# Editing a minibinder against a thioredoxin-like protein

The starting design is a 75-residue minibinder that lays its fourth strand alongside a target strand and rests the start of its second helix against a target helix. The target is a thioredoxin-like fold domain-containing protein from the Terrabacteria group. All structures, and all verdicts on binding, come from computation rather than measurement.

Target: MSKIRVEAFVSIPPCSGGVAVKRLLKEIEAEYGDKVEIVYHTGPDDPAWEQYAITNAPGMVIGDLVKIVGLAPSKESLVGALREAGLE

Starting design: QTLLDLIRKRPFAQVQYERARRNRAEPLSFVDINGDLYLVLEYEEGDYVIFLIFILSKDPDAPRLRVIEKAFPLR

Here is the predicted structure of the unmutated complex.
């Protein structure tokens, strides 16, 4: 099974939402680490912000199906998005 | 009615749709210039206004449901 790609967008310094995203993704990586690939986008020069239309931190893109902007999702919601992208 | 059926099959989409309905979101649907079907639900939860946007592509060979959730602080 190929890894499910999660693009995470967190400002530096992070707001409380960005801290929550990092904490949540650390939990996901601990539980599903061989099944997910987490990529962090933190620099203002990173073209991914415009490419994914992330207008403000925090942001998350899961596969090509789910985009979340402006808040950290619940763990339940994030696991649901991962399942849509192929996680068992 | 196809859109609601697709939403109910997707774990993230289903959960977010039900959350929006529990928060009494008033759904608005339309078709854009490219033929894609949009369903937009707006609601308030905690300190945020949430826009939940479902987009179903018109491609009959590979219909794709995308979900975008955007949150804006109330104050």

Binder Val67, Glu69 and Ala71 form backbone hydrogen bonds with target Leu65, Lys67 and Val69. Binder Phe12 sits between the target's strand and helix, near target Glu84. Binder Gln16 hydrogen-bonds to target Ser77, and binder Arg64 forms a salt bridge with target Asp64.

Edited residues always belong to the binder. Each mutant is made from, and compared with, the reference: the best design so far.

## Asp5 to Glu, Lys70 to Glu

Problem: Asp5, in the first helix, has no steady target contact; fourth-strand Lys70 touches target Val69. What happens with glutamate at both?

Solution: Predicted affinity is essentially unchanged, so the reference stays. Glu5 makes no steady contact, and Glu70 still touches target Val69, suggesting that this contact needs no positive charge.

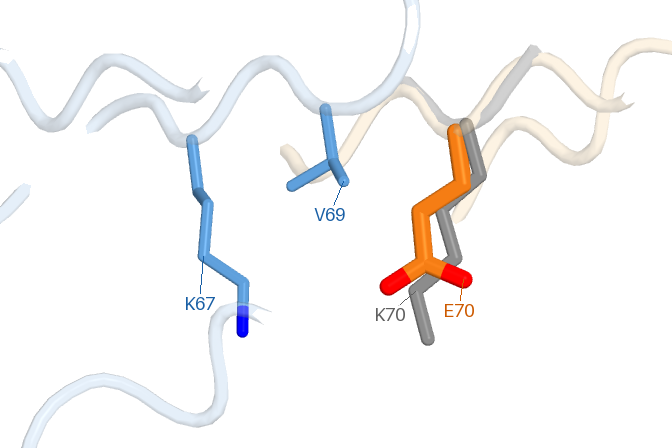
Lys70 to Glu near target Lys67 and Val69, with the old side chain gray, the new orange and target residues blue. Dashes in these pictures mark polar contacts in a single prediction; the text goes by what most predictions agree on, which may be fewer bonds.

## Glu69 to Asp, Ala71 to Leu

Problem: Both positions pair with the target strand, and Ala71 also touches target Gly70 and Leu71. How does this mutant fare?

Solution: It is a far poorer predicted binder, with no reliable placement. Aspartate's low strand propensity or leucine's bulk may disturb the pairing.

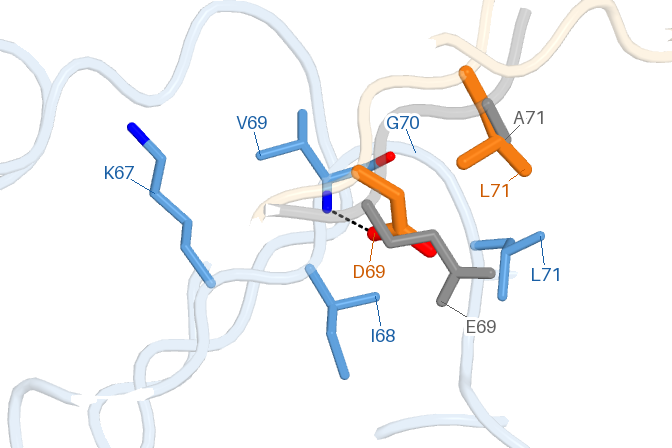
Glu69 to Asp and Ala71 to Leu beside target Lys67 through Leu71.

## Phe12 to His, Ala71 to Arg

Problem: Phe12 contacts target Val66, Ile68, Ser77, Ala81 and Glu84; Ala71 bonds to target Val69. What do polar replacements do?

Solution: Predicted affinity decreases sharply, and no convincing complex forms. Histidine may suit the largely hydrophobic patch poorly, or arginine may crowd the strand.

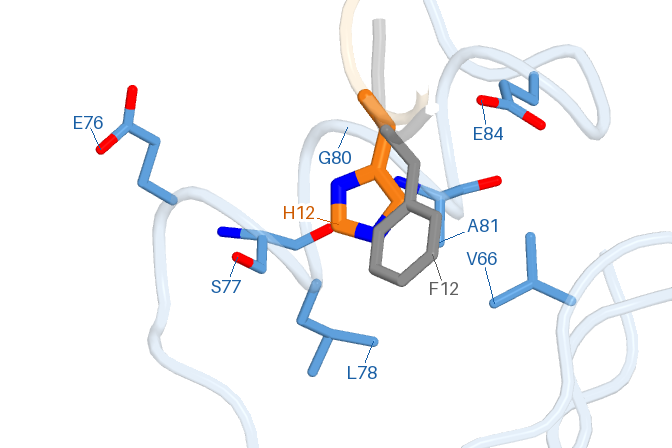
Phe12 to His, overlaid on the reference pose, near target Val66, Ser77 and Ala81.

## Ala13 to Arg

Problem: In the second helix, Ala13 makes a backbone hydrogen bond to target Glu84. Does its side chain matter?

Solution: The mutant greatly underperforms in silico, and its position becomes uncertain. There is probably too little room here for arginine.

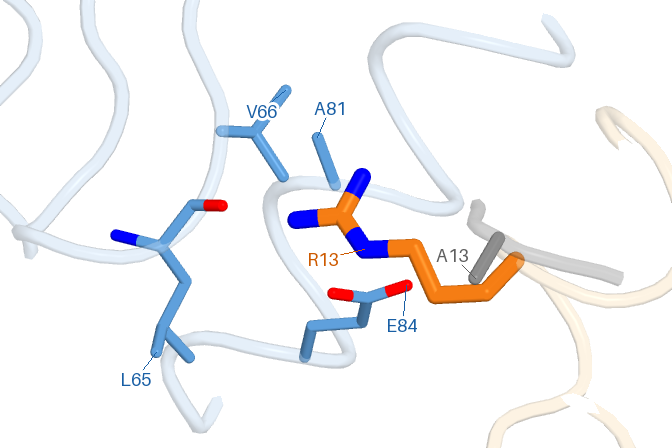
Ala13 to Arg, overlaid on the reference pose, near target Leu65, Val66 and Glu84.

## Phe12 to Arg, Ile68 to Met

Problem: Phe12 covers the hydrophobic patch, while binder Ile68 leans on target Lys67. What follows from replacing both?

Solution: The pair is predicted to diminish binding severely. No clear pose emerges, plausibly because burying arginine's charge is costly, though methionine may contribute.

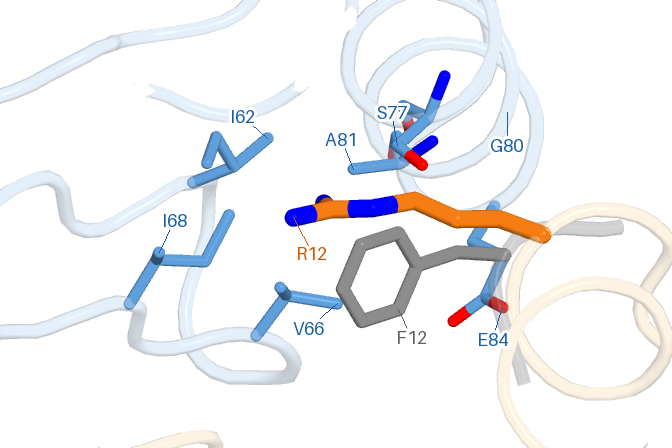
Phe12 to Arg, overlaid on the reference pose, near target Val66, Ile68 and Ala81.

## Pro11 to Gln

Problem: Pro11 begins the second helix, against target Gly80 and Glu84. How does glutamine compare?

Solution: This mutant is expected to be a weaker binder. Gln11 touches target Gly80 and makes a backbone hydrogen bond to target Glu84, while binder Arg64 loses its salt bridge. Proline's rigidity may help position the helix.

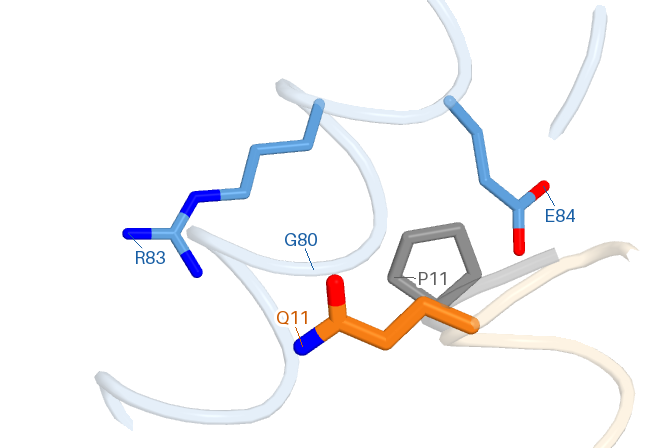
Pro11 to Gln near target Gly80, Arg83 and Glu84.

## Ala71 to Asp

Problem: Ala71 lies against target Val69, Gly70 and Leu71. What does aspartate alone do?

Solution: Predicted affinity decreases steeply, leaving no dependable pose. Together with the leucine and arginine mutants, this suggests little room beyond a methyl group, whatever the charge.

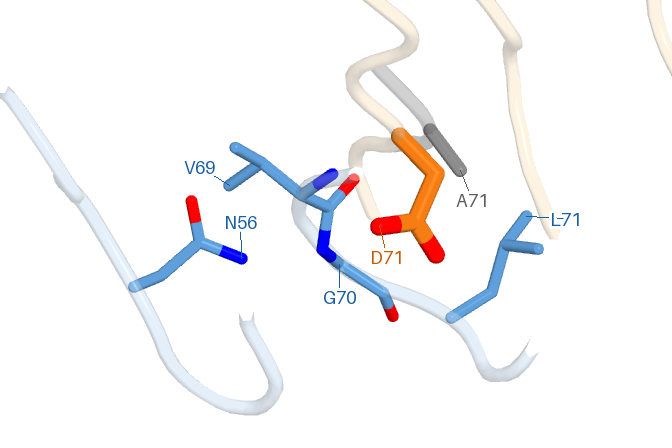
Ala71 to Asp near target Asn56, Val69, Gly70 and Leu71.

## Arg10 to Asn, Ile68 to Tyr

Problem: Loop residue Arg10 rests on target Glu84, and binder Ile68 on target Lys67. Which way does the prediction move?

Solution: The mutant is a much poorer predicted binder and cannot be placed confidently. Losing a positive charge near the glutamate, or adding a bulky ring to the strand, could be responsible.

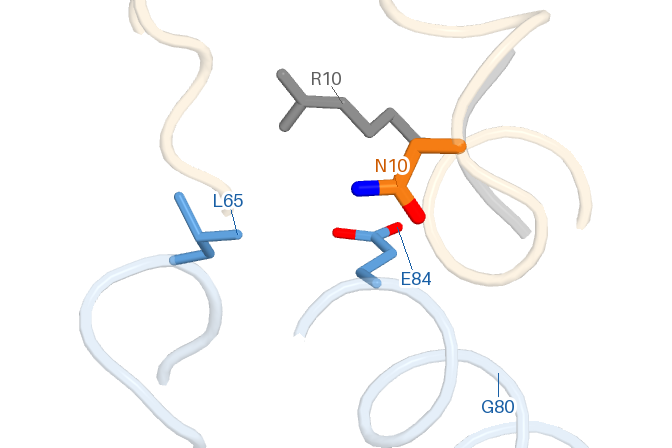
Arg10 to Asn, overlaid on the reference pose, near target Leu65, Gly80 and Glu84.

## Ile68 to Tyr, Glu69 to Asp

Problem: Binder Ile68 touches target Lys67, and Glu69 pairs with target Lys67 and Val69. What if both change?

Solution: The mutant underperforms badly in silico, with no settled pose. The strand pairing may suffer, but neither edit is tested alone.

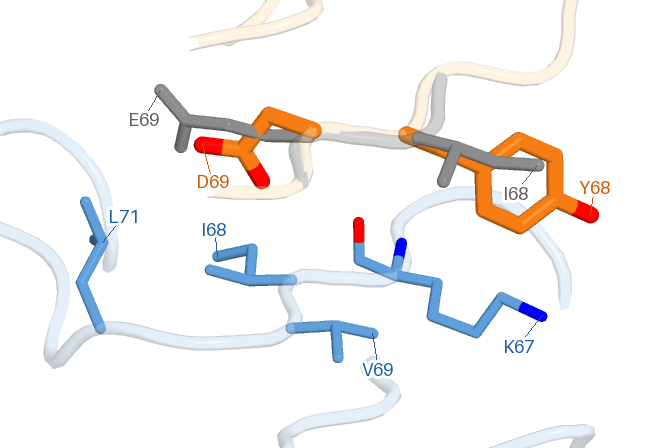
Ile68 to Tyr and Glu69 to Asp, overlaid on the reference pose, near target Lys67 and Val69.

## Phe12 to Tyr

Problem: Phe12 reaches from target Val66 and Ile68 to the target helix. What does adding a hydroxyl do?

Solution: Predicted affinity increases, and this mutant becomes the reference. Tyr12 keeps the old contacts and adds target Gly80, probably filling the site more fully. Elsewhere, binder Pro63 meets target Asp64 and Leu65, while binder Arg64 loses its salt bridge, which therefore seems dispensable.

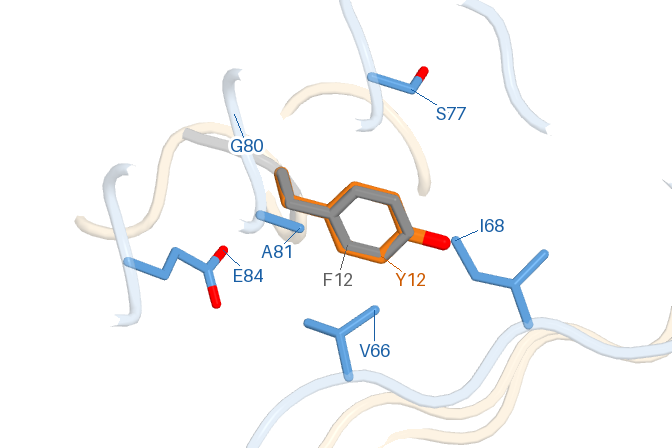
Phe12 to Tyr among target Val66, Ile68, Ser77, Gly80, Ala81 and Glu84.

## Arg10 to Ala, Ile50 to Ser

Problem: Arg10 contacts target Glu84; third-strand Ile50 only grazes target Leu71. What comes of shrinking both?

Solution: A far weaker binder is expected, with no trustworthy pose. Alanine may forfeit attraction to the glutamate, or serine may destabilize the binder's sheet.

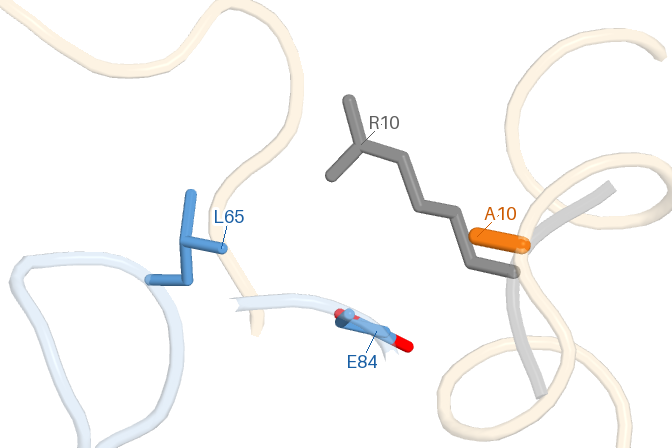
Arg10 to Ala, overlaid on the reference pose, near target Leu65 and Glu84.

## Ala13 to Pro, Glu69 to Leu

Problem: Through their backbones, Ala13 bonds to target Glu84 and Glu69 to target Lys67 and Val69. How do the replacements fare?

Solution: They are predicted to diminish binding greatly, and the complex is unresolved. Proline lacks an amide hydrogen, so it probably breaks the bond to the glutamate; leucine's share is unknown.

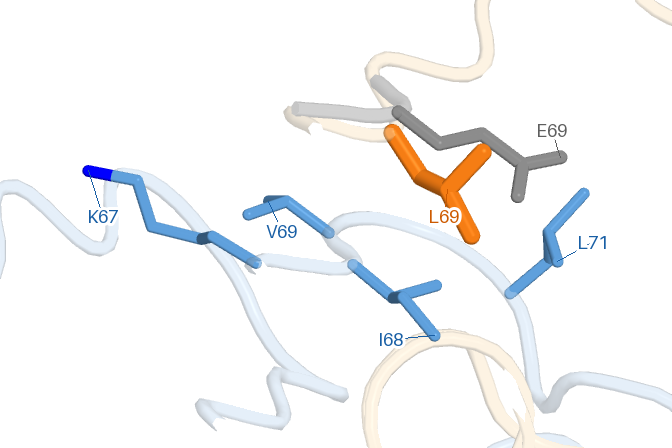
Glu69 to Leu, overlaid on the reference pose, near target Lys67, Ile68 and Leu71.

## Val15 to Leu, Lys70 to Gln

Problem: Second-helix Val15 has no steady target contact, and Lys70 now just brushes target Thr55 and Val69. What is the effect?

Solution: The mutant outperforms the reference in silico and replaces it. Leu15 reaches target Glu76, while Gln70 hydrogen-bonds to target Asn56 and rests on target Val69. Binder Pro63 loses its contacts. Either edit could explain the gain by extending the interface.

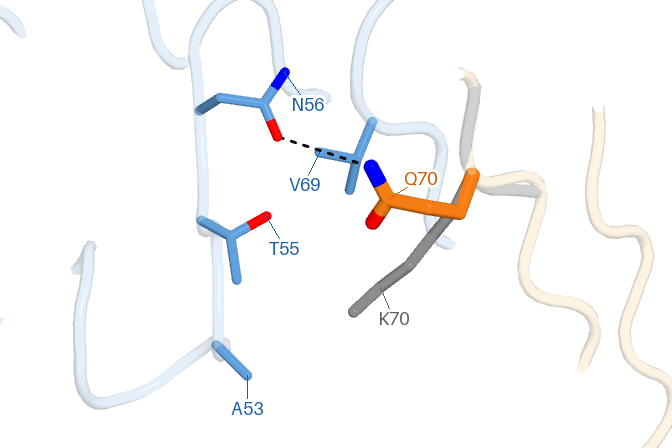
Lys70 to Gln near target Thr55, Asn56 and Val69.

## Tyr12 to Thr, Arg66 to Ile

Problem: Tyr12 spans the target's strand and helix, while fourth-strand Arg66 skims target Asp64 and Leu65. What do beta-branched residues do here?

Solution: Predicted affinity decreases drastically, with no credible pose. Threonine is probably too small to replace the ring, although Ile66 may share the blame.

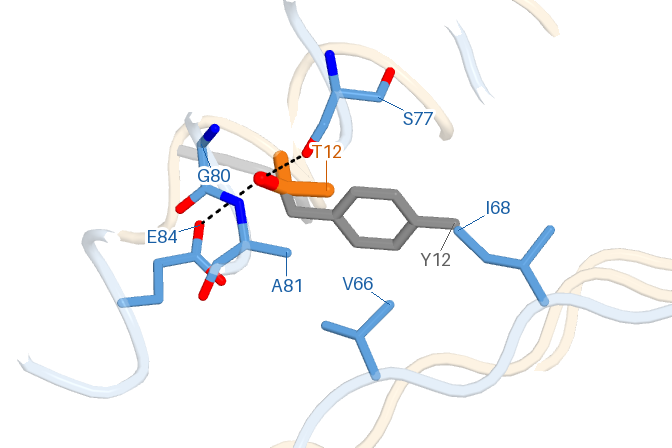
Tyr12 to Thr, overlaid on the reference pose, near target Val66, Ile68 and Ala81.

## Leu37 to Arg

Problem: Second-strand Leu37 makes no steady contact with the target. Does a charge here matter?

Solution: The mutant is a far poorer predicted binder and finds no definite placement. Interface contacts do not explain this; arginine may disrupt the binder's own fold.

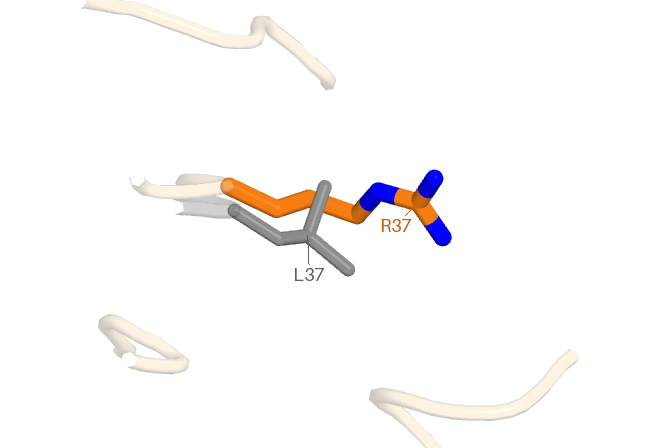
Leu37 to Arg, with no target residue near enough to draw.

## Phe51 to Gln, Ala71 to Gly

Problem: Third-strand Phe51 lacks steady target contact; Ala71 bonds to target Val69 and touches target Gly70 and Leu71. What results?

Solution: The pair is predicted to boost binding and is carried forward. Gly71 keeps only the backbone bond, and Gln51 makes no steady contact. Binder Arg10, Leu15 and Glu69 gain contacts with target Leu65, Ser77 and Leu71, respectively. Binder Gln16 and Gln70 lose their hydrogen bonds, and Gln70 leaves target Val69. Glycine may let the binder settle differently, but its effect cannot be separated from that of Gln51.

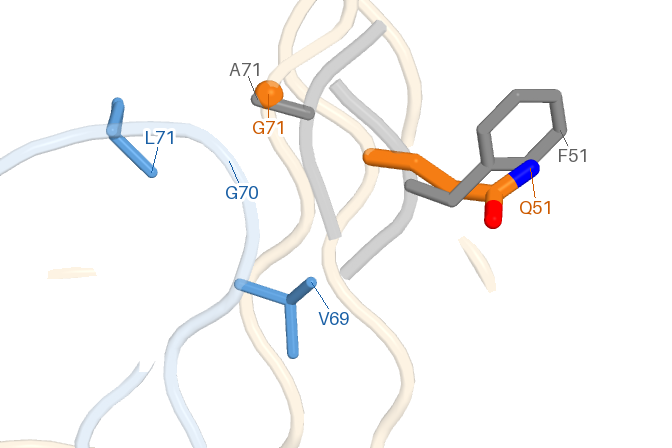
Phe51 to Gln and Ala71 to Gly, with target Val69, Gly70 and Leu71.

## The overall best design

The last reference is a far better predicted binder than the start, with a confidently modelled interface. It carries Phe12 to Tyr, Val15 to Leu, Phe51 to Gln, Lys70 to Gln and Ala71 to Gly.

Final design: QTLLDLIRKRPYAQLQYERARRNRAEPLSFVDINGDLYLVLEYEEGDYVIQLIFILSKDPDAPRLRVIEQGFPLR

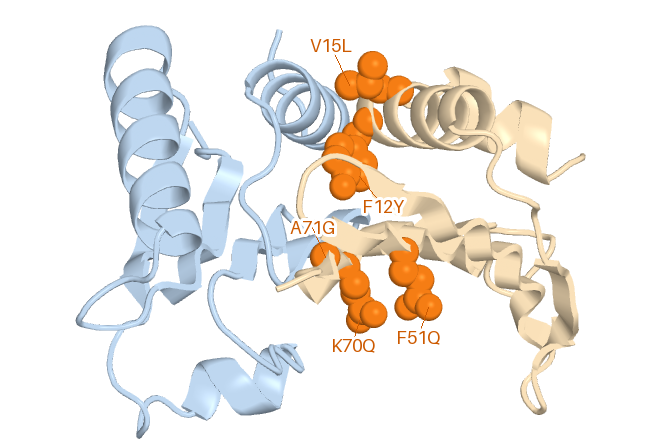
The final complex, with the target pale blue, the binder pale orange and side chains that differ from the start as orange spheres.

## What this target wants

The predictions favor backbone pairing between binder positions 67, 69 and 71 and target Leu65, Lys67 and Val69. On that binder strand, they support keeping Ile68 and Glu69, with a tiny residue at 71; position 70 accepts several long polar side chains.

On the binder helix, they favor Pro11, a small Ala13 and a large aromatic at 12, where tyrosine is the only edit to improve predicted affinity alone. The backbone at 12 and 13 bonds to target Glu84. In the final model, binder Leu15 rests on the target helix, and binder Arg10 and Arg64 form salt bridges with target Glu84 and Asp64, respectively.

Single edits argue against glutamine at 11, arginine at 13 or 37, and aspartate at 71. Paired edits suggest, less firmly, avoiding bulk at 71, small or charged residues or histidine at 12, and the loss of Arg10.